# Side-chain variants of a minibinder against a MerR family regulator

The target was a MerR family transcriptional regulator from Gammaproteobacteria.

Target sequence: MYIGAVAKQTGLSIKAIRLYEEWGLISAPIRKGRYRTYSATDIKQLLLIKEAKTLGIKLSQLKDLFTEGEQAAQLESVQQFLLNIKADFQRQISELEDKLVRLDACIDGLDTCESRA

Starting binder sequence: PTFNLPPEARAYYLALWIIAILKMKESERREKRAEREGGSEKEKREIKALREEAEAIFAYILSNLD

The predicted pose of the binder on its target:
């Protein structure tokens, strides 16, 4: 299957697929003539990458994990990676809650001012 | 959705896939280092083992995603 069909089937851009290949997240594709072909295995790996993106995992976070490149290819390393992503989401939620508190105070201030005409 | 599996199964296979990629990347790093510096037979066996472990994990994941 050629890259255009793979992009349609996976919902990933051609640029994204080429980047994942460059970073070794999928194997170098077999060529037929001048065109790259992608196997069923390649497509399943691309769909796993898409699942990671659905969980909010950024490509840069995966790149950082893989450039650390330790013999720590262990469950503990993956667990810590996922915990760090969770902590970042918790921080973002806290920041949004703080913004909501401040916005509510601003709204109450306007309402209070208007009420004391 | 890409895979018709419960959320916990998808997370499990994603974690395994990350482990397999880490093992493959490590085998590639060691292989490049061995090419530059001359690797021992022990080191060549370890590189092969890492690659085989990663490939086994990939095969396991892919057999269970259908």
């Amino acid at each position: 299957m050629y890259i255009g069909a793979v992009a349609k089937q996976t919902g990933l851009s051609i640029k994204a697929i080429r980047l994942y290949e460059e970073w070794g997240l999928i194997s170098a594709p077999i060529r037929k003539g001048r065109y790259r072909t992608y196997s069923a295995t390649d497509i399943k790996q691309l769909l796993l990458i898409k699942e990671a993106k659905t969980l909010g995992i950024k490509l840069s976070q995966l790149k950082d994990l893989f450039t650390e490149g330790e013999q720590a290819a262990q469950l503990e390393s993956v667990q810590q990676f996922l915990l760090n992503i969770k902590a970042d989401f918790q921080r973002q939620i806290s920041e949004l809650e703080d913004k909501l508190v401040r916005l509510d105070a601003c709204i109450d201030g306007l309402d209070t001012c208007e009420s004391r005409a | 959705p890409t895979f018709n599996l419960p959320p916990e199964a998808r997370a499990y296979y994603l974690a395994l896939w990350i482990i397999a990629i880490l093992k493959m990347k490590e085998s590639e790093r060691r292989e490049k280092r061995a090419e530059r510096e001359g690797g021992s037979e022990k080191e060549k066996r370890e590189i092969k083992a890492l690659r085989e472990e990663a490939e086994a994990i990939f095969a396991y994941i892919l057999s269970n995603l259908d």

The structures and binding effects described here, however plausible, were computed rather than measured.

## 1. D66->E

The first edit, D66->E, lengthened the binder's C-terminal residue, which formed a salt bridge with target K44. Predicted binding was about the same, and the starting design remained the incumbent. E66 lay against K44 without the salt bridge, suggesting that this particular ion pair was dispensable.

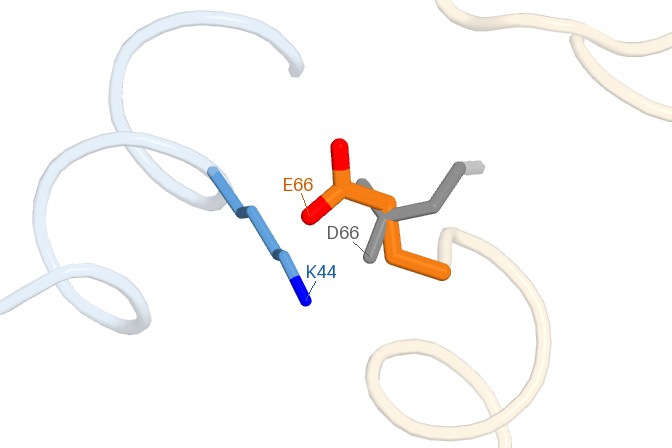
D66->E beside target K44, with the old side chain gray, the new one orange and target residues blue. In every panel, a dashed line is a polar contact in that particular model; the text follows the consensus of the predictions, so the two can differ.

## 2. D66->Y

D66->Y replaced the same acidic partner of target K44 with a neutral aromatic residue. Predicted binding was weaker, and the binder could not be placed reliably. Since glutamate had been tolerated without a salt bridge, the cost may have come from the ring's bulk or the loss of negative charge.

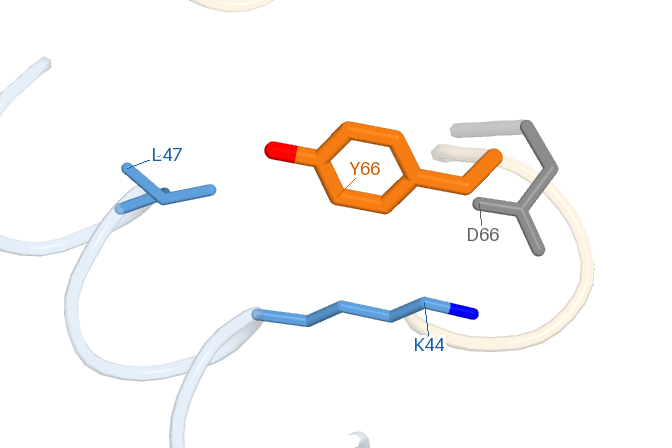
D66->Y with target K44 and L47.

## 3. F58->P

F58->P altered a residue in the binder's second helix that only grazed target Q45. The design had weaker predicted binding and an uncertain pose. With so little contact to lose, a structural explanation seemed likelier: proline lacks the backbone amide hydrogen needed to continue a helix.

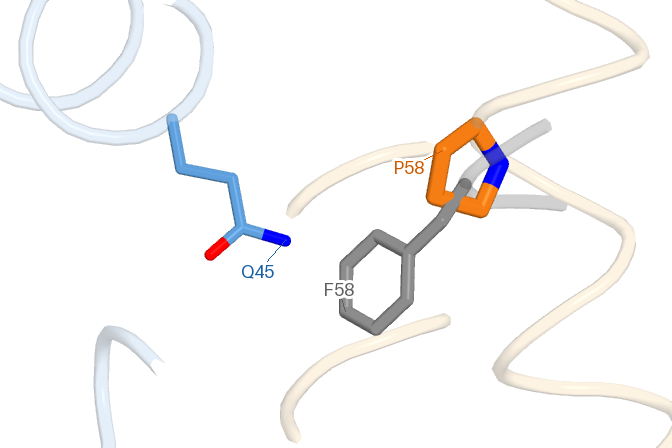
F58->P near target Q45, with the variant superimposed on the incumbent's pose.

## 4. K25->A

In the binder's first helix, K25 hydrogen-bonded to the backbone of target W23 and rested against target F66. Truncating it with K25->A made predicted binding weaker. No dependable complex emerged, but a methyl group cannot donate that bond and probably fell short of the aromatic ring.

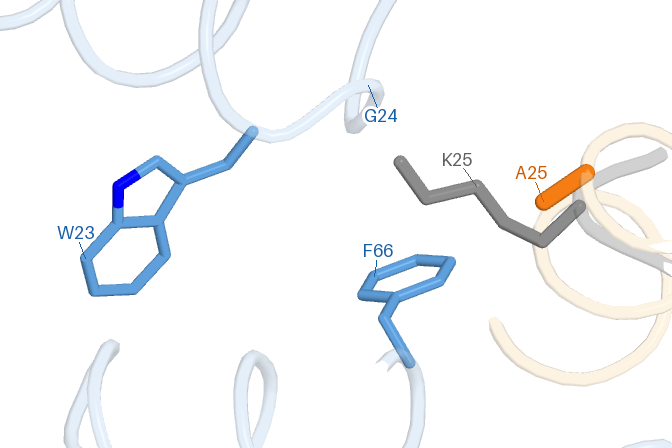
K25->A with target W23, G24 and F66.

## 5. R10->G and I19->Q

R10->G removed a salt bridge to target E51, while I19->Q put an amide where isoleucine touched target A73, Q74, L75 and V78. Together they gave weaker predicted binding and no reliable pose. Lost charge pairing, glycine's flexibility within a helix or a polar group on a largely nonpolar patch could each have contributed.

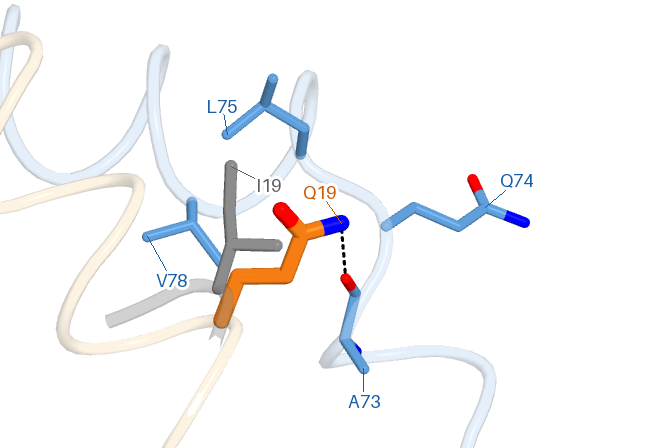
I19->Q with target A73, Q74, L75 and V78.

## 6. W17->A and L62->W

This design combined W17->A, at a residue lying against target L48 and I49, with L62->W, at one contacting target T41 and K44. Predicted binding was weaker, and the arrangement of the chains was uncertain. Alanine may have left a cavity, or the new tryptophan may have crowded its neighbours; the effects could not be separated.

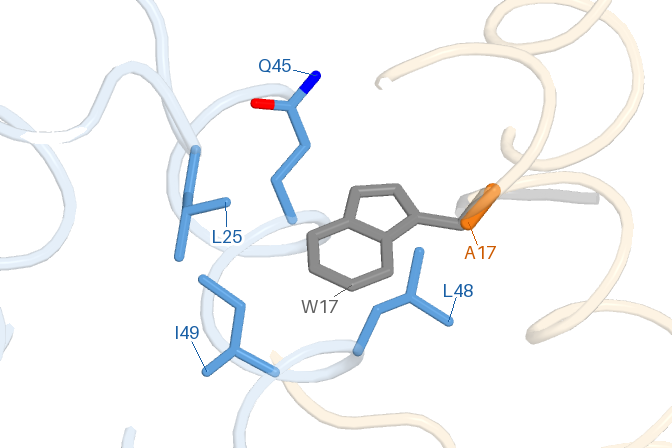
W17->A overlaid on the incumbent's pose, with target L25, Q45, L48 and I49.

## 7. W17->M

Made alone, W17->M kept a hydrophobic side chain at the position facing target L48 and I49. The result was weaker predicted binding, without a trustworthy pose. Hydrophobicity was apparently insufficient here, perhaps because a slender, flexible chain could not cover the surface that the broad indole ring had.

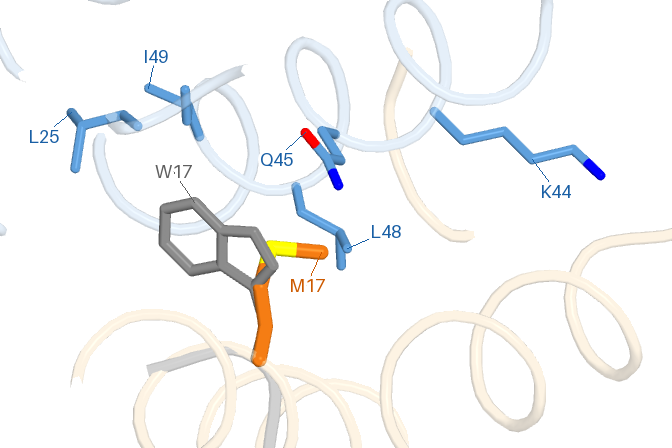
W17->M in the incumbent's pose, with target L25, K44, Q45, L48 and I49.

## 8. I18->M

Binder I18 sat against target V78, and I18->M exchanged its branched side chain for a longer, unbranched one. Predicted binding became weaker. The new contacts could not be assigned, although the result suggested that this hydrophobic site preferred the compact shape of isoleucine.

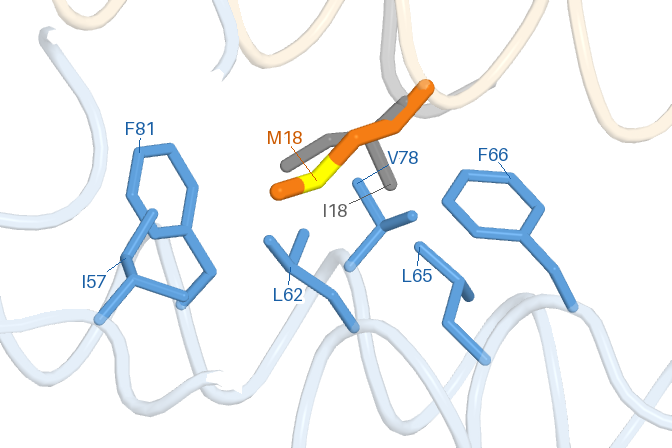
I18->M among target I57, L62, L65, F66, V78 and F81.

## 9. A15->L and R29->K

A15->L enlarged a residue that just brushed target V78, and R29->K altered one that hydrogen-bonded to the backbone of target F66. The pair left predicted binding weaker and the pose unresolved. Leucine might have lacked room, or lysine might have missed a bond within arginine's reach, but neither edit was tested alone.

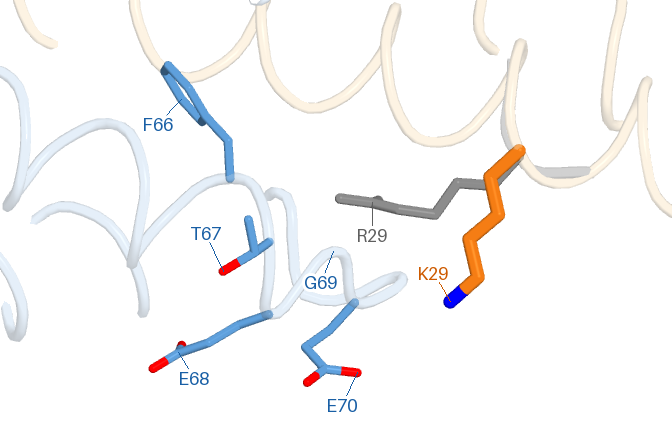
R29->K superimposed on the incumbent's pose, with target F66 through E70.

## 10. T2->D and L22->S

T2->D added a charge to a loop residue touching target L47, and L22->S shortened one contacting target L65, F66 and A73. Predicted binding hardly changed, so the starting design remained the incumbent. D2 formed a salt bridge with target K50, while S22 kept F66 and A73 but lost L65. The gain may have offset the loss, or both may have mattered little.

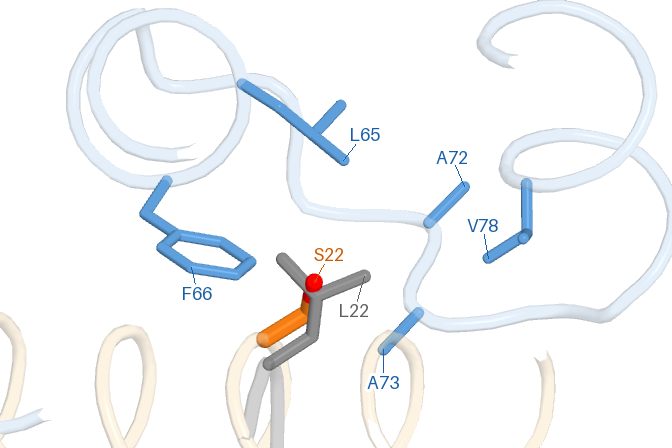
L22->S with target L65, F66, A72, A73 and V78.

## 11. I19->L

I19->L moved the branch point of the side chain that met target A73, Q74, L75 and V78. Predicted binding was far stronger, and this design became the incumbent.

L19 retained Q74, L75 and V78 but no longer touched A73, whose backbone now accepted a hydrogen bond from binder K23. Binder F3 and I18 gained contacts with target K44 and F66, respectively, while binder T2 lost target L47. Because the two residues are isomers, the gain probably reflected shape or leucine's greater helix propensity, either of which could have helped the first helix settle onto the target.

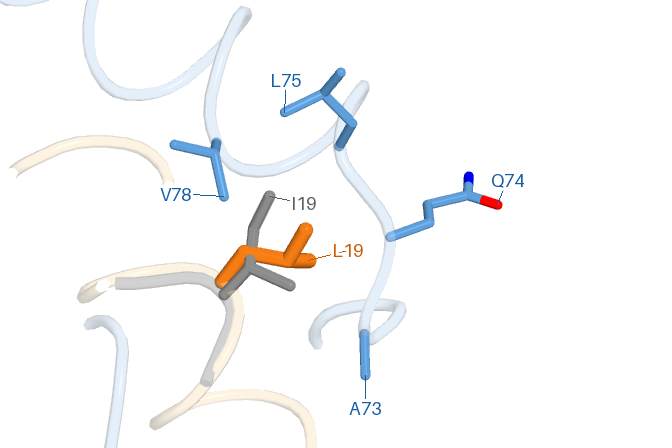
I19->L with target A73, Q74, L75 and V78.

## 12. L22->I and L62->N

With L19 carried forward, L22->I changed the residue touching target L65, F66 and A73. L62->N replaced one that contacted target T41 and K44 and bonded to K44 through its own backbone. Predicted binding was essentially unchanged, and neither edit was kept.

I22 preserved its neighbours. N62 kept the backbone bond and added a hydrogen bond to T41 but lost the packing against K44, and binder R29 bonded to the backbone of target E68. Polar contacts may have compensated for the lost nonpolar surface.

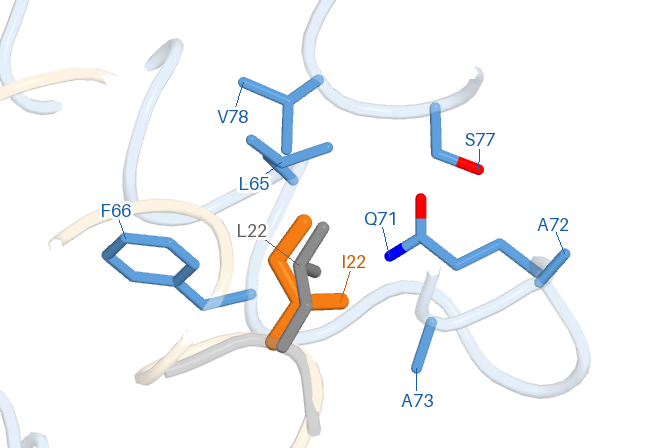
L22->I with target L65, F66, A73 and nearby residues.

## 13. W17->V and K25->L

W17->V shrank the residue that now touched target L25, L48 and I49, and K25->L removed the amine bonded to the backbone of target W23. Predicted binding was far weaker, with no credible pose. This agreed with the earlier single edits at both positions, although each edit's share was unknown.

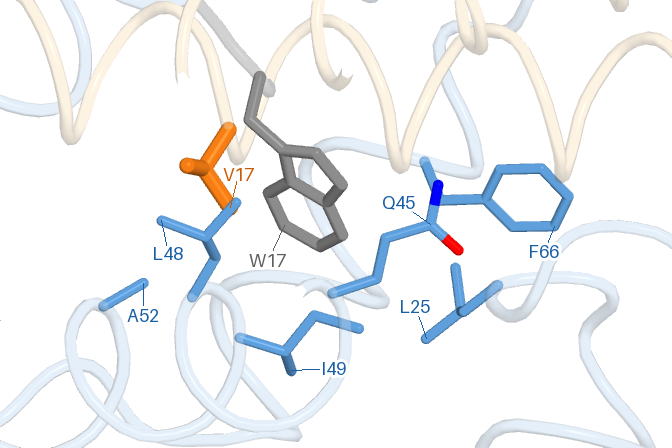
W17->V with target L25, Q45, L48, I49, A52 and F66.

## 14. L19->K and R29->Q

L19->K put a charge where leucine met target Q74, L75 and V78, while R29->Q neutralized a residue lying against target G69. Much weaker predicted binding followed, and the complex was poorly defined. Burying an amine beside nonpolar side chains was a plausible cause, though a contribution from Q29 could not be excluded.

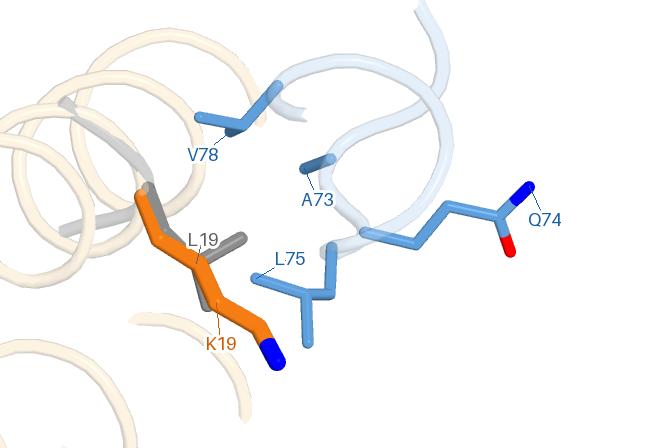
L19->K overlaid on the incumbent's pose, with target A73, Q74, L75 and V78.

## 15. L62->F

L62->F introduced an aromatic ring at the second-helix position contacting target T41 and K44. Predicted binding was stronger, making the design with L19 and F62 the incumbent.

F62 kept those contacts and its backbone bond to K44, and also reached target Q45. Binder W17 gained a hydrogen bond to Q45, and binder T2 touched target K50 and bonded to target E51, although binder I21 lost target L25. The ring probably covered more of the aliphatic portions of the polar target side chains beneath it.

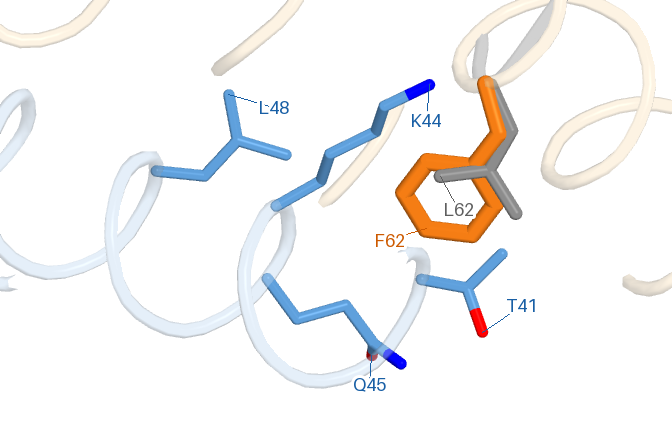
L62->F with target T41, K44, Q45 and L48.

## 16. L14->V and K25->Y

L14->V shortened a residue resting on target E51 and A52, and K25->Y replaced a lysine that now only skimmed target G24 and F66. Predicted binding stayed about level, and the incumbent was retained.

V14 kept its partners and, along with binder A11, reached target L55. Y25 bonded to the backbone of target W23 and lay against F66, much as the starting lysine had. Binder W17 lost its bond to target Q45 and its contact with F66, which may have cancelled these gains.

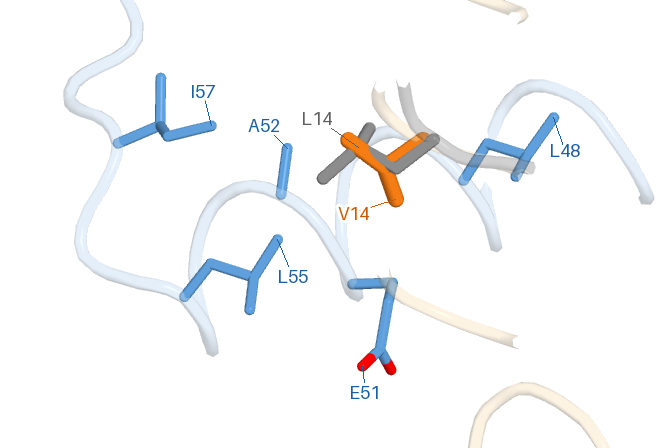
L14->V with target L48, E51, A52, L55 and I57.

## 17. I21->M and I61->V

I21->M lengthened a side chain touching target F66, while I61->V trimmed one in marginal contact with target L48. This design showed stronger predicted binding, and both edits joined L19 and F62 in the incumbent.

M21 spanned target L25 and F66, whereas V61 remained peripheral. Binder L14 gained target L48, and binder K25 gained a contact with F66 as binder L22 lost its own. Methionine's reach offered a reasonable explanation, but no design separated the two edits.

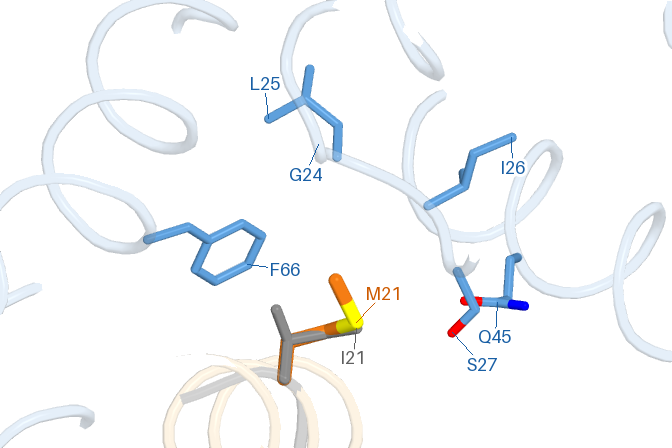
I21->M with target G24, L25, I26, S27, Q45 and F66.

## 18. R10->H

R10->H replaced the arginine that lay against target E51 and formed a salt bridge with it. Predicted binding was weaker, and the edit was not kept. H10 still touched E51, but the salt bridge was gone, presumably because histidine is shorter and mostly uncharged at neutral pH.

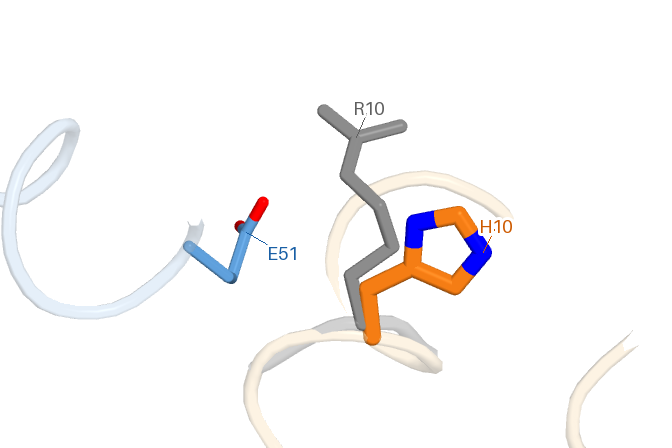
R10->H beside target E51.

## The final design and what the predictions favored

Design 17 was the best overall. It carried I19->L, I21->M, I61->V and L62->F, and had a confidently modelled interface and far stronger predicted binding than the start.

Final binder sequence: PTFNLPPEARAYYLALWILAMLKMKESERREKRAEREGGSEKEKREIKALREEAEAIFAYVFSNLD

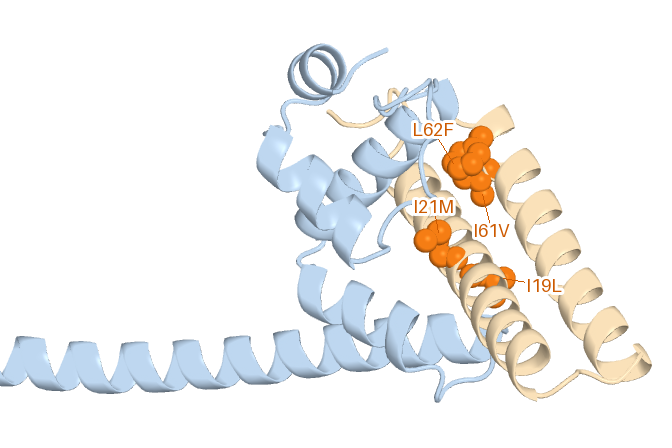
The final complex, with the target pale blue, the binder pale orange and side chains that differ from the start as orange spheres.

The predictions favored a closely fitted hydrophobic face on the binder's first helix: a broad tryptophan at 17 against target Q45, L48, I49 and F66, a compact isoleucine at 18 against target L62 and V78, and leucine at 19 against target Q74, L75 and V78. Methionine at 21 bridged target L25 and F66, though it was favored only in a design that also carried V61. On the second helix, phenylalanine was preferred at 62, over target T41, K44 and Q45.

Around this core, the predictions favored arginine at binder position 10 to pair with target E51, and a long hydrogen-bond donor at 25 to reach the target backbone near W23 and G24. Binder positions 2, 14 and 22 appeared more tolerant within paired edits, and 66 accepted either acidic residue.

The single edits to avoid on this evidence were methionine at 17 or 18, histidine at 10, alanine at 25, proline at 58 and tyrosine at 66. Small side chains at 17 and polar or charged ones at 19 also accompanied weaker predicted binding, although always alongside a second edit.